Designing a nanobody against an SCP2 domain-containing protein

The target is an SCP2 domain-containing protein from Rhodococcus opacus.

Target sequence: MSLSFFSQEWCDAAKAVVNANEEMQRGFDDPASFTNRMALGTLDRDDLITHVEWKAGQIVSWTPAQSYDDDLFLIVGAALPTWRECADGVSEGKKLLMAGRLKLVKGPLAAAISNADALNSFLRSWGQIDTDWNV

Starting nanobody, numbered sequentially: QVQLVETGGGLVQPGGSLKLSCAASGSIEDVVFEGWYRQAPGKQRELVATMFDDFDTFSEDSVKGRFTISRDNAKNTVYLQMNSLKPEDTAVYYCNAFYFGRFFTFYWGQGTQVTVSS

Here is the predicted structure of the unmutated complex.
Amino acid sequence: MSLSFFSQEWCDAAKAVVNANEEMQRGFDDPASFTNRMALGTLDRDDLITHVEWKAGQIVSWTPAQSYDDDLFLIVGAALPTWRECADGVSEGKKLLMAGRLKLVKGPLAAAISNADALNSFLRSWGQIDTDWNV
Amino acid sequence: QVQLVETGGGLVQPGGSLKLSCAASGSIEDVVFEGWYRQAPGKQRELVATMFDDFDTFSEDSVKGRFTISRDNAKNTVYLQMNSLKPEDTAVYYCNAFYFGRFFTFYWGQGTQVTVSS
């Protein structure tokens, strides 16, 4: 059964897949220090927002939201088709960031660039989820 | 509704300079300029320089030291000063801005052509 993109069920599955991803761990500049709260949002969609809490390179919470929380370290956004391209492995997250298709809405660009290999692995691992993109 | 209009492009010799402008109009009260991108023929659009606030700027390595981003808040205008231009800088240059509130969206200008050729 496919899981609706960014639903709680999808986020639970994605958290498990991401936390098992050893390639992603090797892609962090320093996984032990990657501890923050961030959001993933979708262009022109206030119904496709999730919050992700990281502790030492591992996700400890990933939940859908109806708005962006205050005081987030990072907010990364993309159009829905761009999220799908990432999950399908068609496009690299770093290339999409530099093209402005993955947008750093809030946060230090240097942090996103220094962890670009982890970002690529993070997004590519979404391809392990049987996702319903008709959302 | 927000419109971004880029101006200042043109034909220039290698080693020359251009100053690009991007002016915002419309419902701009909650709109933030991000910076400048470029797209060369047959290539993917790439980030050139960004300004997240007055003090947090970034420039791509290929243009670092040659291109400077700045802004004039009174005119709702962002600038890209381009010095020591090379043929490799030939591209359409776009400015980008975004709205961020309950959701986010991006605004792109139509672009201005920069051609560096002898």
């Amino acid at each position: 059964m496919s899981l609706s993109f960014f639903s709680q069920e999808w986020c639970d599955a994605a958290k498990a897949v991401v936390n098992a991803n050893e390639e992603m761990q090797r892609g962090f500049d320093d996984p032990a220090s990657f501890t923050n709260r961030m959001a993933l949002g979708t262009l022109d969609r206030d119904d496709l927002i999730t919050h992700v809490e990281w502790k030492a390179g591992q996700i400890v919470s990933w939940t859908p939201a109806q708005s962006y929380d205050d005081d987030l370290f990072l907010i990364v956004g993309a159009a829905l088709p761009t999220w799908r391209e990432c999950a399908d492995g068609v496009s690299e997250g770093k290339k999409l960031l530099m093209a402005g298709r993955l947008k750093l809405v809030k946060g230090p660009l240097a942090a996103a660039i220094s962890n670009a290999d982890a970002l690529n692995s993070f997004l590519r691992s979404w391809g392990q989820i049987d996702t319903d993109w008709n959302v | 509704q927000v419109q971004l209009v880029e101006t200042g492009g043109g034909l220039v010799q290698p080693g020359g300079s251009l100053k690009l402008s991007c002016a915002a109009s419309g419902s701009i009260e909650d709109v933030v300029f991000e910076g400048w991108y470029r797209q060369a023929p047959g290539k993917q659009r790439e980030l050139v320089a960004t300004m997240f606030d007055d003090f947090d700027t970034f420039s791509e390595d290929s243009v670092k030291g040659r291109f400077t981003i700045s802004r004039d808040n009174a005119k709702n205008t962002v600038y890209l000063q381009m010095n020591s231009l090379k043929p490799e800088d030939t591209a359409v240059y776009y400015c980008n801005a975004f709205y961020f509130g309950r959701f986010f969206t991006f605004y792109w200008g139509q672009g201005t052509q920069v051609t560096v050729s002898s």

All structures and effects of changes described here are computed predictions, not measurements.

Trial 1. Problem: The binder's Arg102 grazes target Asp46, Ile49 and Tyr68, and its Thr105 hydrogen-bonds to target Asp44. Is Arg102Gly with Thr105Arg favourable? Solution: No, it is predicted to be very unfavourable. No reliable pose emerges, so contacts cannot explain why. The starting design remains the parent sequence.

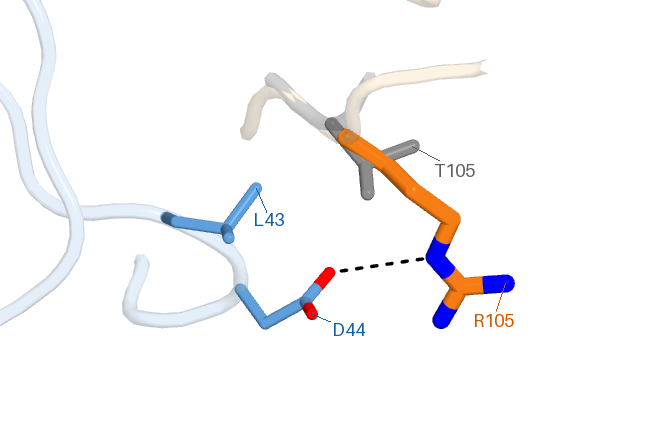
Thr105Arg near target Leu43 and Asp44, with the old side chain gray, the new one orange and target residues blue. In every panel, a dashed line is a polar contact in that particular model; the text goes by what most predictions agree on, which may be fewer bonds.

Trial 2. Problem: The binder's Val32 has no lasting contact, while its Phe106, in CDR3, rests on target Leu43 and Lys103. Do Val32Asp and Phe106Asp tighten or loosen binding? Solution: They tighten it, by the look of the prediction. Asp32 stays uninvolved, while Asp106 forms a salt bridge with Lys103, which loses its hydrogen bond to binder Tyr37. Charge pairing is a plausible cause, though neither change is tested alone. Both enter the parent sequence.

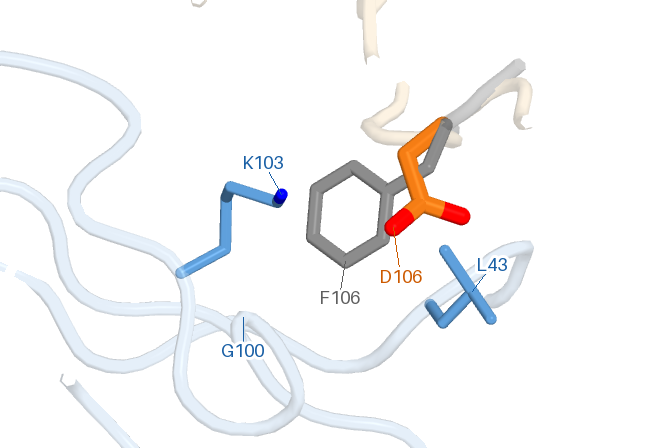
Phe106Asp near target Leu43, Gly100 and Lys103.

Trial 3. Problem: The binder's Phe55 makes no regular contact, and its Asp106 pairs with target Lys103. Do Phe55Met and Asp106Gln hurt or help? Solution: They hurt predicted binding. Met55 finds no partner. Gln106 still touches Lys103 and hydrogen-bonds to the target's Gly100 backbone, but a neutral amide probably cannot make up for the lost salt bridge.

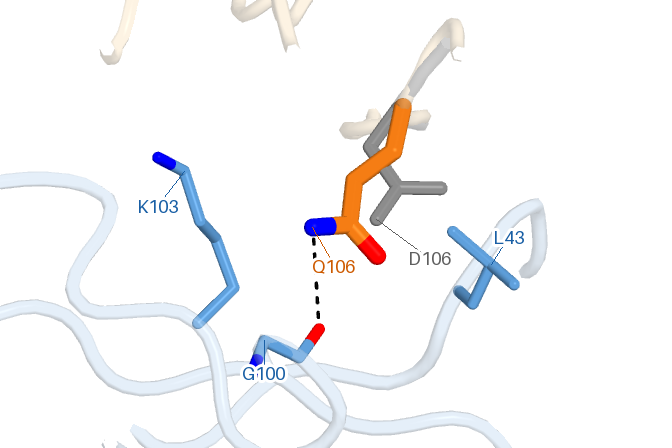
Asp106Gln near target Leu43, Gly100 and Lys103.

Trial 4. Problem: The binder's Phe100 lies against target Tyr68, Ile75 and Val105. Does Phe100Glu, with Asp106Asn at the salt bridge, enhance affinity? Solution: No, predicted affinity is greatly diminished. Glu100 reaches only Val105, Asn106 touches Leu43 instead, and binder framework residues Gln44 and Arg45 let go of target Lys95 and Ala99. Placing a charge on a hydrophobic patch likely compounds the loss of the bridge.

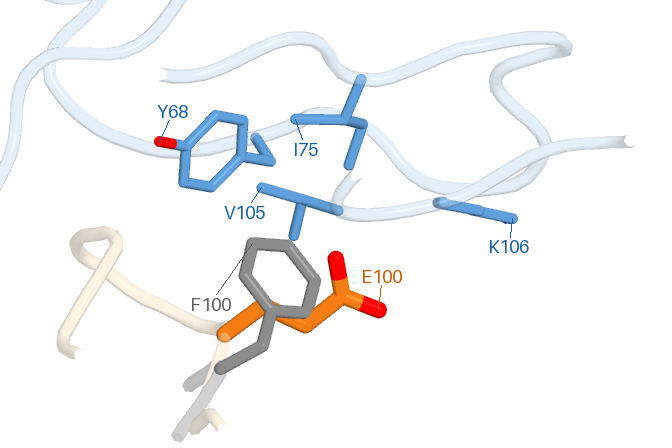
Phe100Glu near target Tyr68, Ile75, Val105 and Lys106.

Trial 5. Problem: The binder's Phe100 covers that patch, and its Thr105 bonds to target Asp44. Would you call Phe100Tyr with Thr105Lys favourable? Solution: No, the prediction is unfavourable. Tyr100 keeps all three partners and Lys105 forms a salt bridge with Asp44, so the contacts leave the decline unexplained.

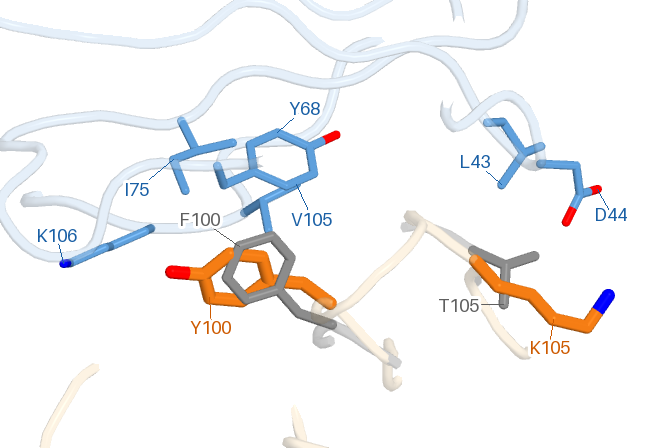
Phe100Tyr and Thr105Lys near target Leu43, Asp44, Tyr68, Ile75, Val105 and Lys106.

Trial 6. Problem: The binder's Phe98 sits on target Val105, and its Asp106 pairs with target Lys103. With Phe98Tyr and Asp106Asn, is binding tightened or loosened? Solution: Greatly loosened, as modelled. Tyr98 loses Val105, Asn106 only brushes Leu43 and Lys103, and the same framework contacts vanish. Giving up hydrophobic and ionic contacts together may unsettle the pose.

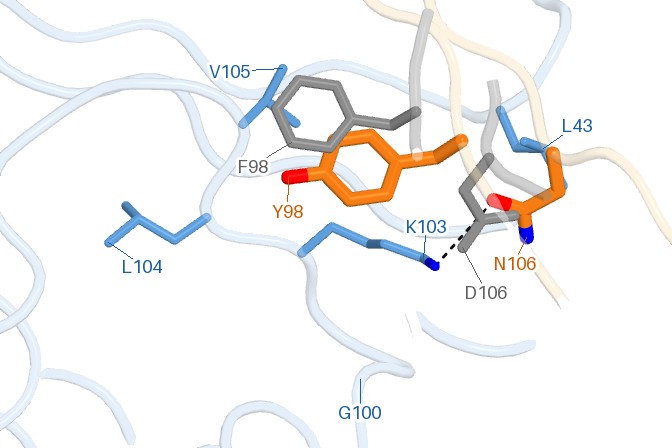
Asp106Asn and Phe98Tyr near target Leu43, Gly100, Lys103, Leu104 and Val105.

Trial 7. Problem: The binder's Thr50, in CDR2, grazes target Leu109, while its Phe98 meets target Val105. Say whether Thr50Tyr with Phe98Trp hurts or helps. Solution: It badly hurts predicted binding. Tyr50 bonds to the target's Leu104 backbone and Trp98 keeps Val105, yet the binder's Gln44 and Arg45 disengage again. Two larger side chains may push the framework away.

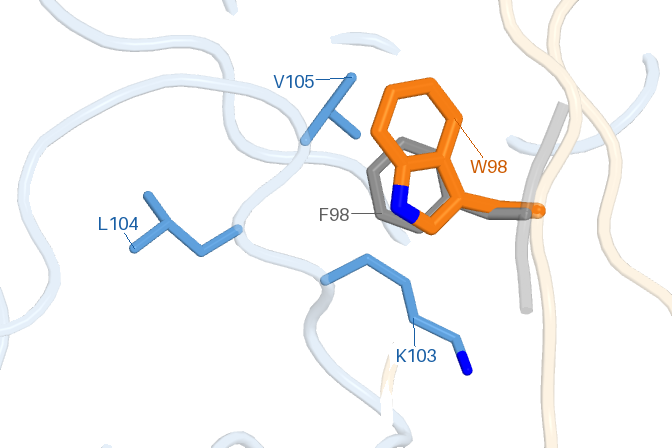
Phe98Trp near target Lys103, Leu104 and Val105.

Trial 8. Problem: The binder's Glu34, in CDR1, forms a salt bridge with target Lys103, and its Phe58 touches helical target residues Met98, Leu109 and Ile113. Do Glu34Gln and Phe58Tyr enhance affinity? Solution: No, predicted affinity is comparable. Gln34 skims Lys103 and Leu104, Tyr58 keeps only Leu109, and binder Phe52 gains Leu104. This bridge seems dispensable, perhaps because binder Asp106 supplies another. The parent sequence stands.

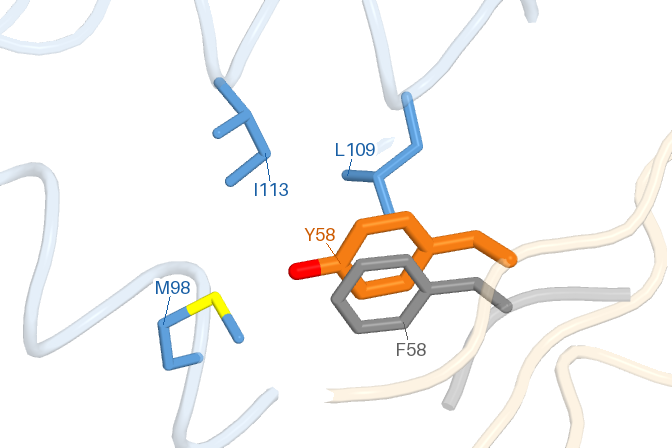
Phe58Tyr near target Met98, Leu109 and Ile113.

Trial 9. Problem: The binder's Phe55 has no stable partner, whereas its Phe100 spans target Tyr68, Ile75 and Val105. Is Phe55Leu with Phe100Thr favourable? Solution: No, it is computed to be unfavourable. Leu55 remains uninvolved and Thr100 retains only Val105, probably being too small to cover the patch.

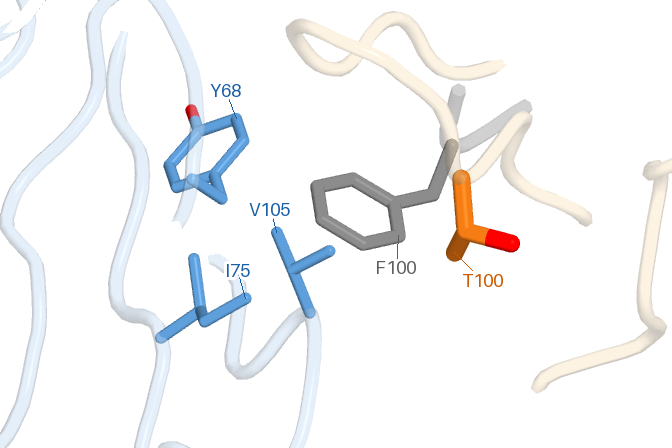
Phe100Thr near target Tyr68, Ile75 and Val105.

Trial 10. Problem: The binder's Phe103 leans on target Asp46, and its Asp106 pairs with target Lys103. Do Phe103Val and Asp106Trp tighten or loosen binding? Solution: Seemingly neither, in the prediction. Val103 touches Asp44 and Asp46, Trp106 spreads over target Leu43, Arg101 and Lys103, and binder Tyr37 regains its bond to Lys103. Broader packing may offset the missing salt bridge. The parent sequence is kept.

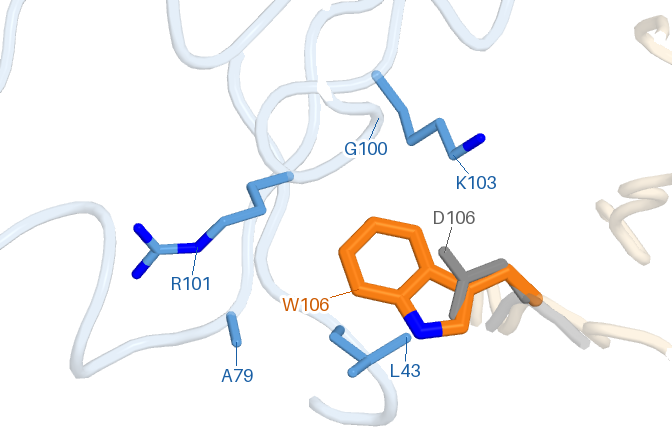
Asp106Trp near target Leu43, Ala79, Gly100, Arg101 and Lys103.

Trial 11. Problem: The binder's Phe98 touches target Val105, while its Phe104 nestles among target Thr42, Leu43, Gly77 and Val105 and makes a backbone hydrogen bond with Asp44. Do Phe98Thr and Phe104Leu hurt or help? Solution: They are expected to hurt severely. Thr98 trades Val105 for a bond to target Lys103, which loses its bridge to binder Glu34. Leu104 keeps the backbone bond but swaps Thr42 and Gly77 for Gly41 and Tyr68. The two rings probably fit this strand surface better.

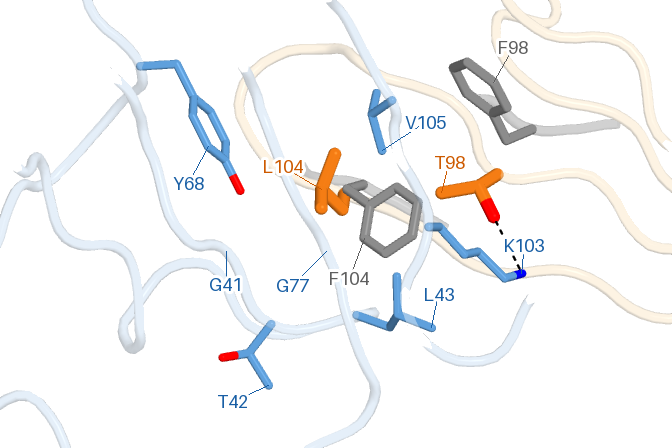
Phe104Leu and Phe98Thr near target Gly41, Thr42, Leu43, Tyr68, Gly77, Lys103 and Val105.

Trial 12. Problem: The binder's Glu34 pairs with target Lys103, and its Phe52, in CDR2, now has no steady partner. Do Glu34Tyr and Phe52Tyr enhance affinity? Solution: Yes, predicted affinity is enhanced. Tyr34 lies against Lys103 and hydrogen-bonds to the target's Leu104 backbone, while Tyr52 rests on target Gly107 and bonds to its backbone. Tyrosine likely suits exposed backbone by combining a flat ring with a hydroxyl, though the credit cannot be divided. Both join the parent sequence.

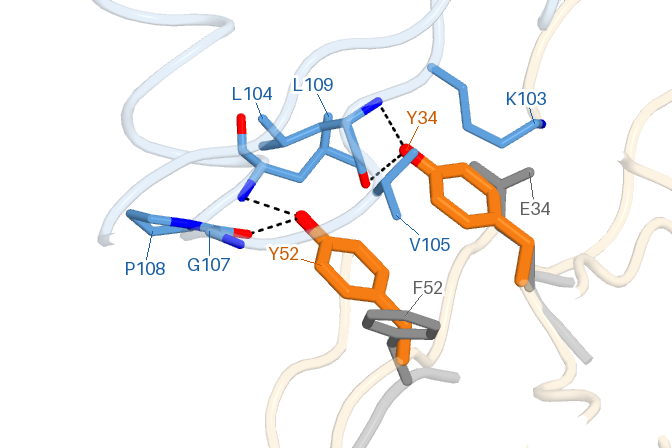
Phe52Tyr and Glu34Tyr near target Lys103, Leu104, Val105, Gly107, Pro108 and Leu109.

Trial 13. Problem: The binder's Gly101 grazes target Tyr68, and its Phe103 rests on target Asp46. Is Gly101Arg with Phe103Gly favourable? Solution: No, the modelled effect is unfavourable. Arg101 finds no lasting partner, Gly103 only skims Asp46 and Tyr68, and binder Arg102 loses the salt bridge it makes with Asp46 in the parent sequence. Moving a flexible glycine may reshape the CDR3 tip.

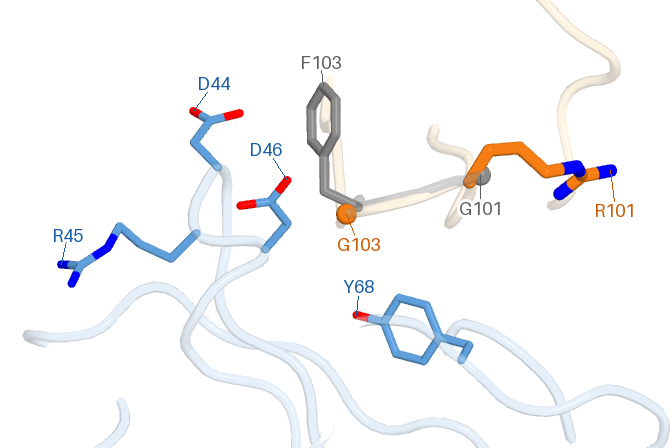
Phe103Gly and Gly101Arg near target Asp44, Arg45, Asp46 and Tyr68.

Trial 14. Problem: The binder's Phe33 makes no consistent contact, and its Phe58 meets target Leu109 and Ile113. With Phe33Ser and Phe58Tyr, is binding tightened or loosened? Solution: Loosened, going by the prediction. Ser33 stays uninvolved and Tyr58 adds Ala110, but binder Tyr52 moves from target Gly107 to Leu104, and binder Tyr34 stops packing on Lys103. Disturbing these tyrosines may outweigh the added contact.

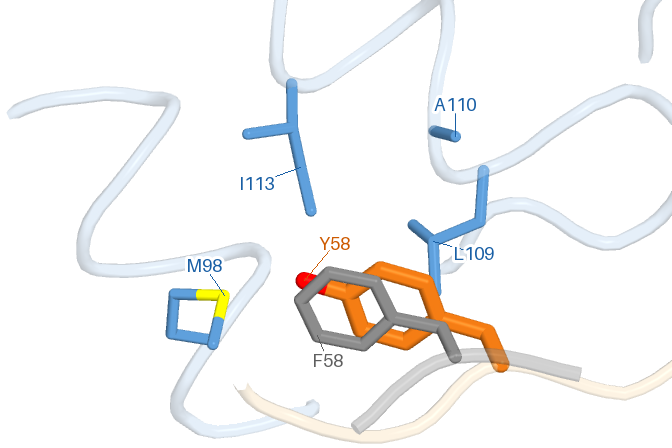
Phe58Tyr near target Met98, Leu109, Ala110 and Ile113.

Trial 15. Problem: The binder's Arg102 now pairs with target Asp46, and its Thr105 bonds to target Asp44. Do Arg102Gly and Thr105Arg hurt or help this parent sequence? Solution: They sharply hurt predicted binding. Gly102 merely brushes Asp46, Ile49 and Tyr68, while Arg105 forms a salt bridge with Asp44. As with Lys105, that bridge brings no net gain, suggesting that a charge's placement on this loop matters.

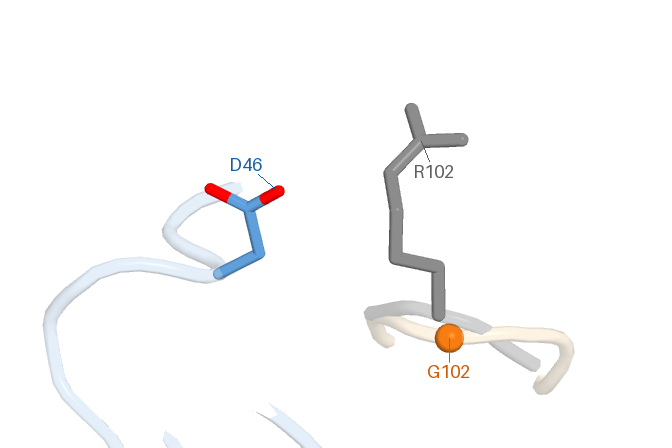
Arg102Gly near target Asp46.

Trial 16. Problem: The binder's Asp56 has no regular partner, and its Phe58 touches target Leu109 and Ile113. Do Asp56Ser and Phe58Tyr enhance affinity? Solution: No, computed affinity is diminished. Ser56 engages nothing, Tyr58 adds Ala110, and binder Tyr34 and Tyr52 shift as in trial 14. The shared Tyr58 is a plausible cause, although it was tolerated in trial 8, before those tyrosines arrived.

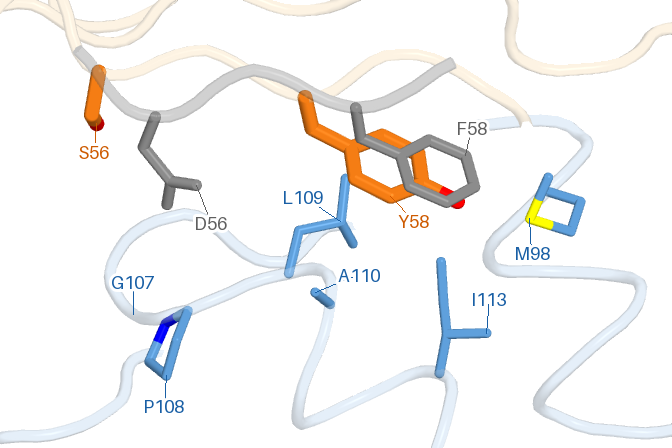
Phe58Tyr and Asp56Ser near target Met98, Gly107, Pro108, Leu109, Ala110 and Ile113.

Trial 17. Problem: The binder's Phe58 rests on target Leu109 and Ile113, and its Phe103 on target Asp46. Is Phe58Tyr with Phe103Gln favourable? Solution: No, it is predicted to be unfavourable. Tyr58 keeps both partners, and Gln103 touches Asp44 and Asp46 and bonds to the Asp44 backbone. These contacts do not account for the decline.

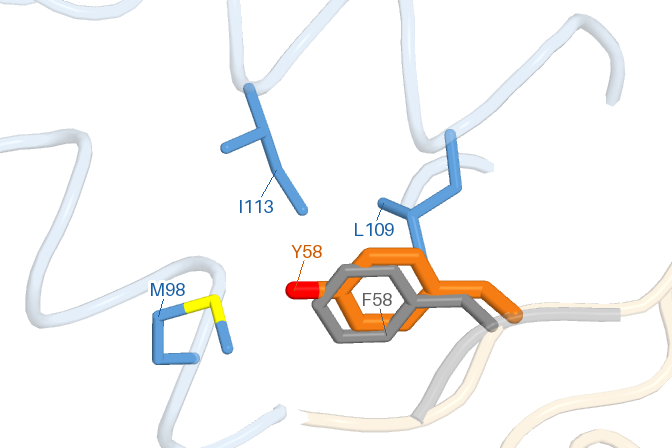
Phe58Tyr near target Met98, Leu109 and Ile113.

The best design comes from trial 12. It carries Val32Asp, Glu34Tyr, Phe52Tyr and Phe106Asp, has a confidently modelled interface, and is predicted to bind far better than the start.

Final sequence: QVQLVETGGGLVQPGGSLKLSCAASGSIEDVDFYGWYRQAPGKQRELVATMYDDFDTFSEDSVKGRFTISRDNAKNTVYLQMNSLKPEDTAVYYCNAFYFGRFFTDYWGQGTQVTVSS

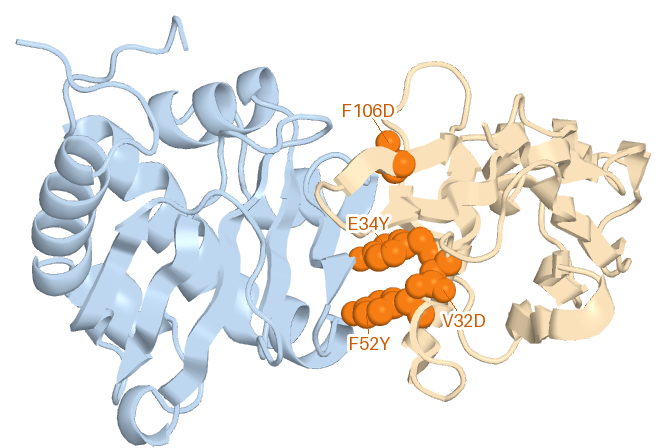
The final complex, with the target pale blue, the binder pale orange and side chains that differ from the start as orange spheres.

What does this target want from a binder? The predictions favour phenylalanines at binder positions 98, 100 and 104, covering target Val105 and nearby Leu43, Tyr68, Ile75 and Gly77, and another at 58 against Leu109 and Ile113. They favour tyrosines at 34 and 52 to reach the target's backbone at Leu104 and Gly107. Target Lys103 suits aspartate at binder position 106, supported by Asn96, with tryptophan a possible alternative. The target's acidic Asp44 and Asp46 suit binder Thr105 and Arg102, respectively. The binder's framework residues Tyr37, Arg45, Leu47 and Trp108 hold target Met98, Ala99 and Gly100.

Since changes came in pairs, the cautions are tentative. The predictions argue against replacing those phenylalanines, even with tyrosine, and against amides at binder position 106, long basic side chains at 105, glycine at 102 or 103, and added bulk that dislodges the framework. An extra hydrogen bond or salt bridge alone does not ensure better predicted binding.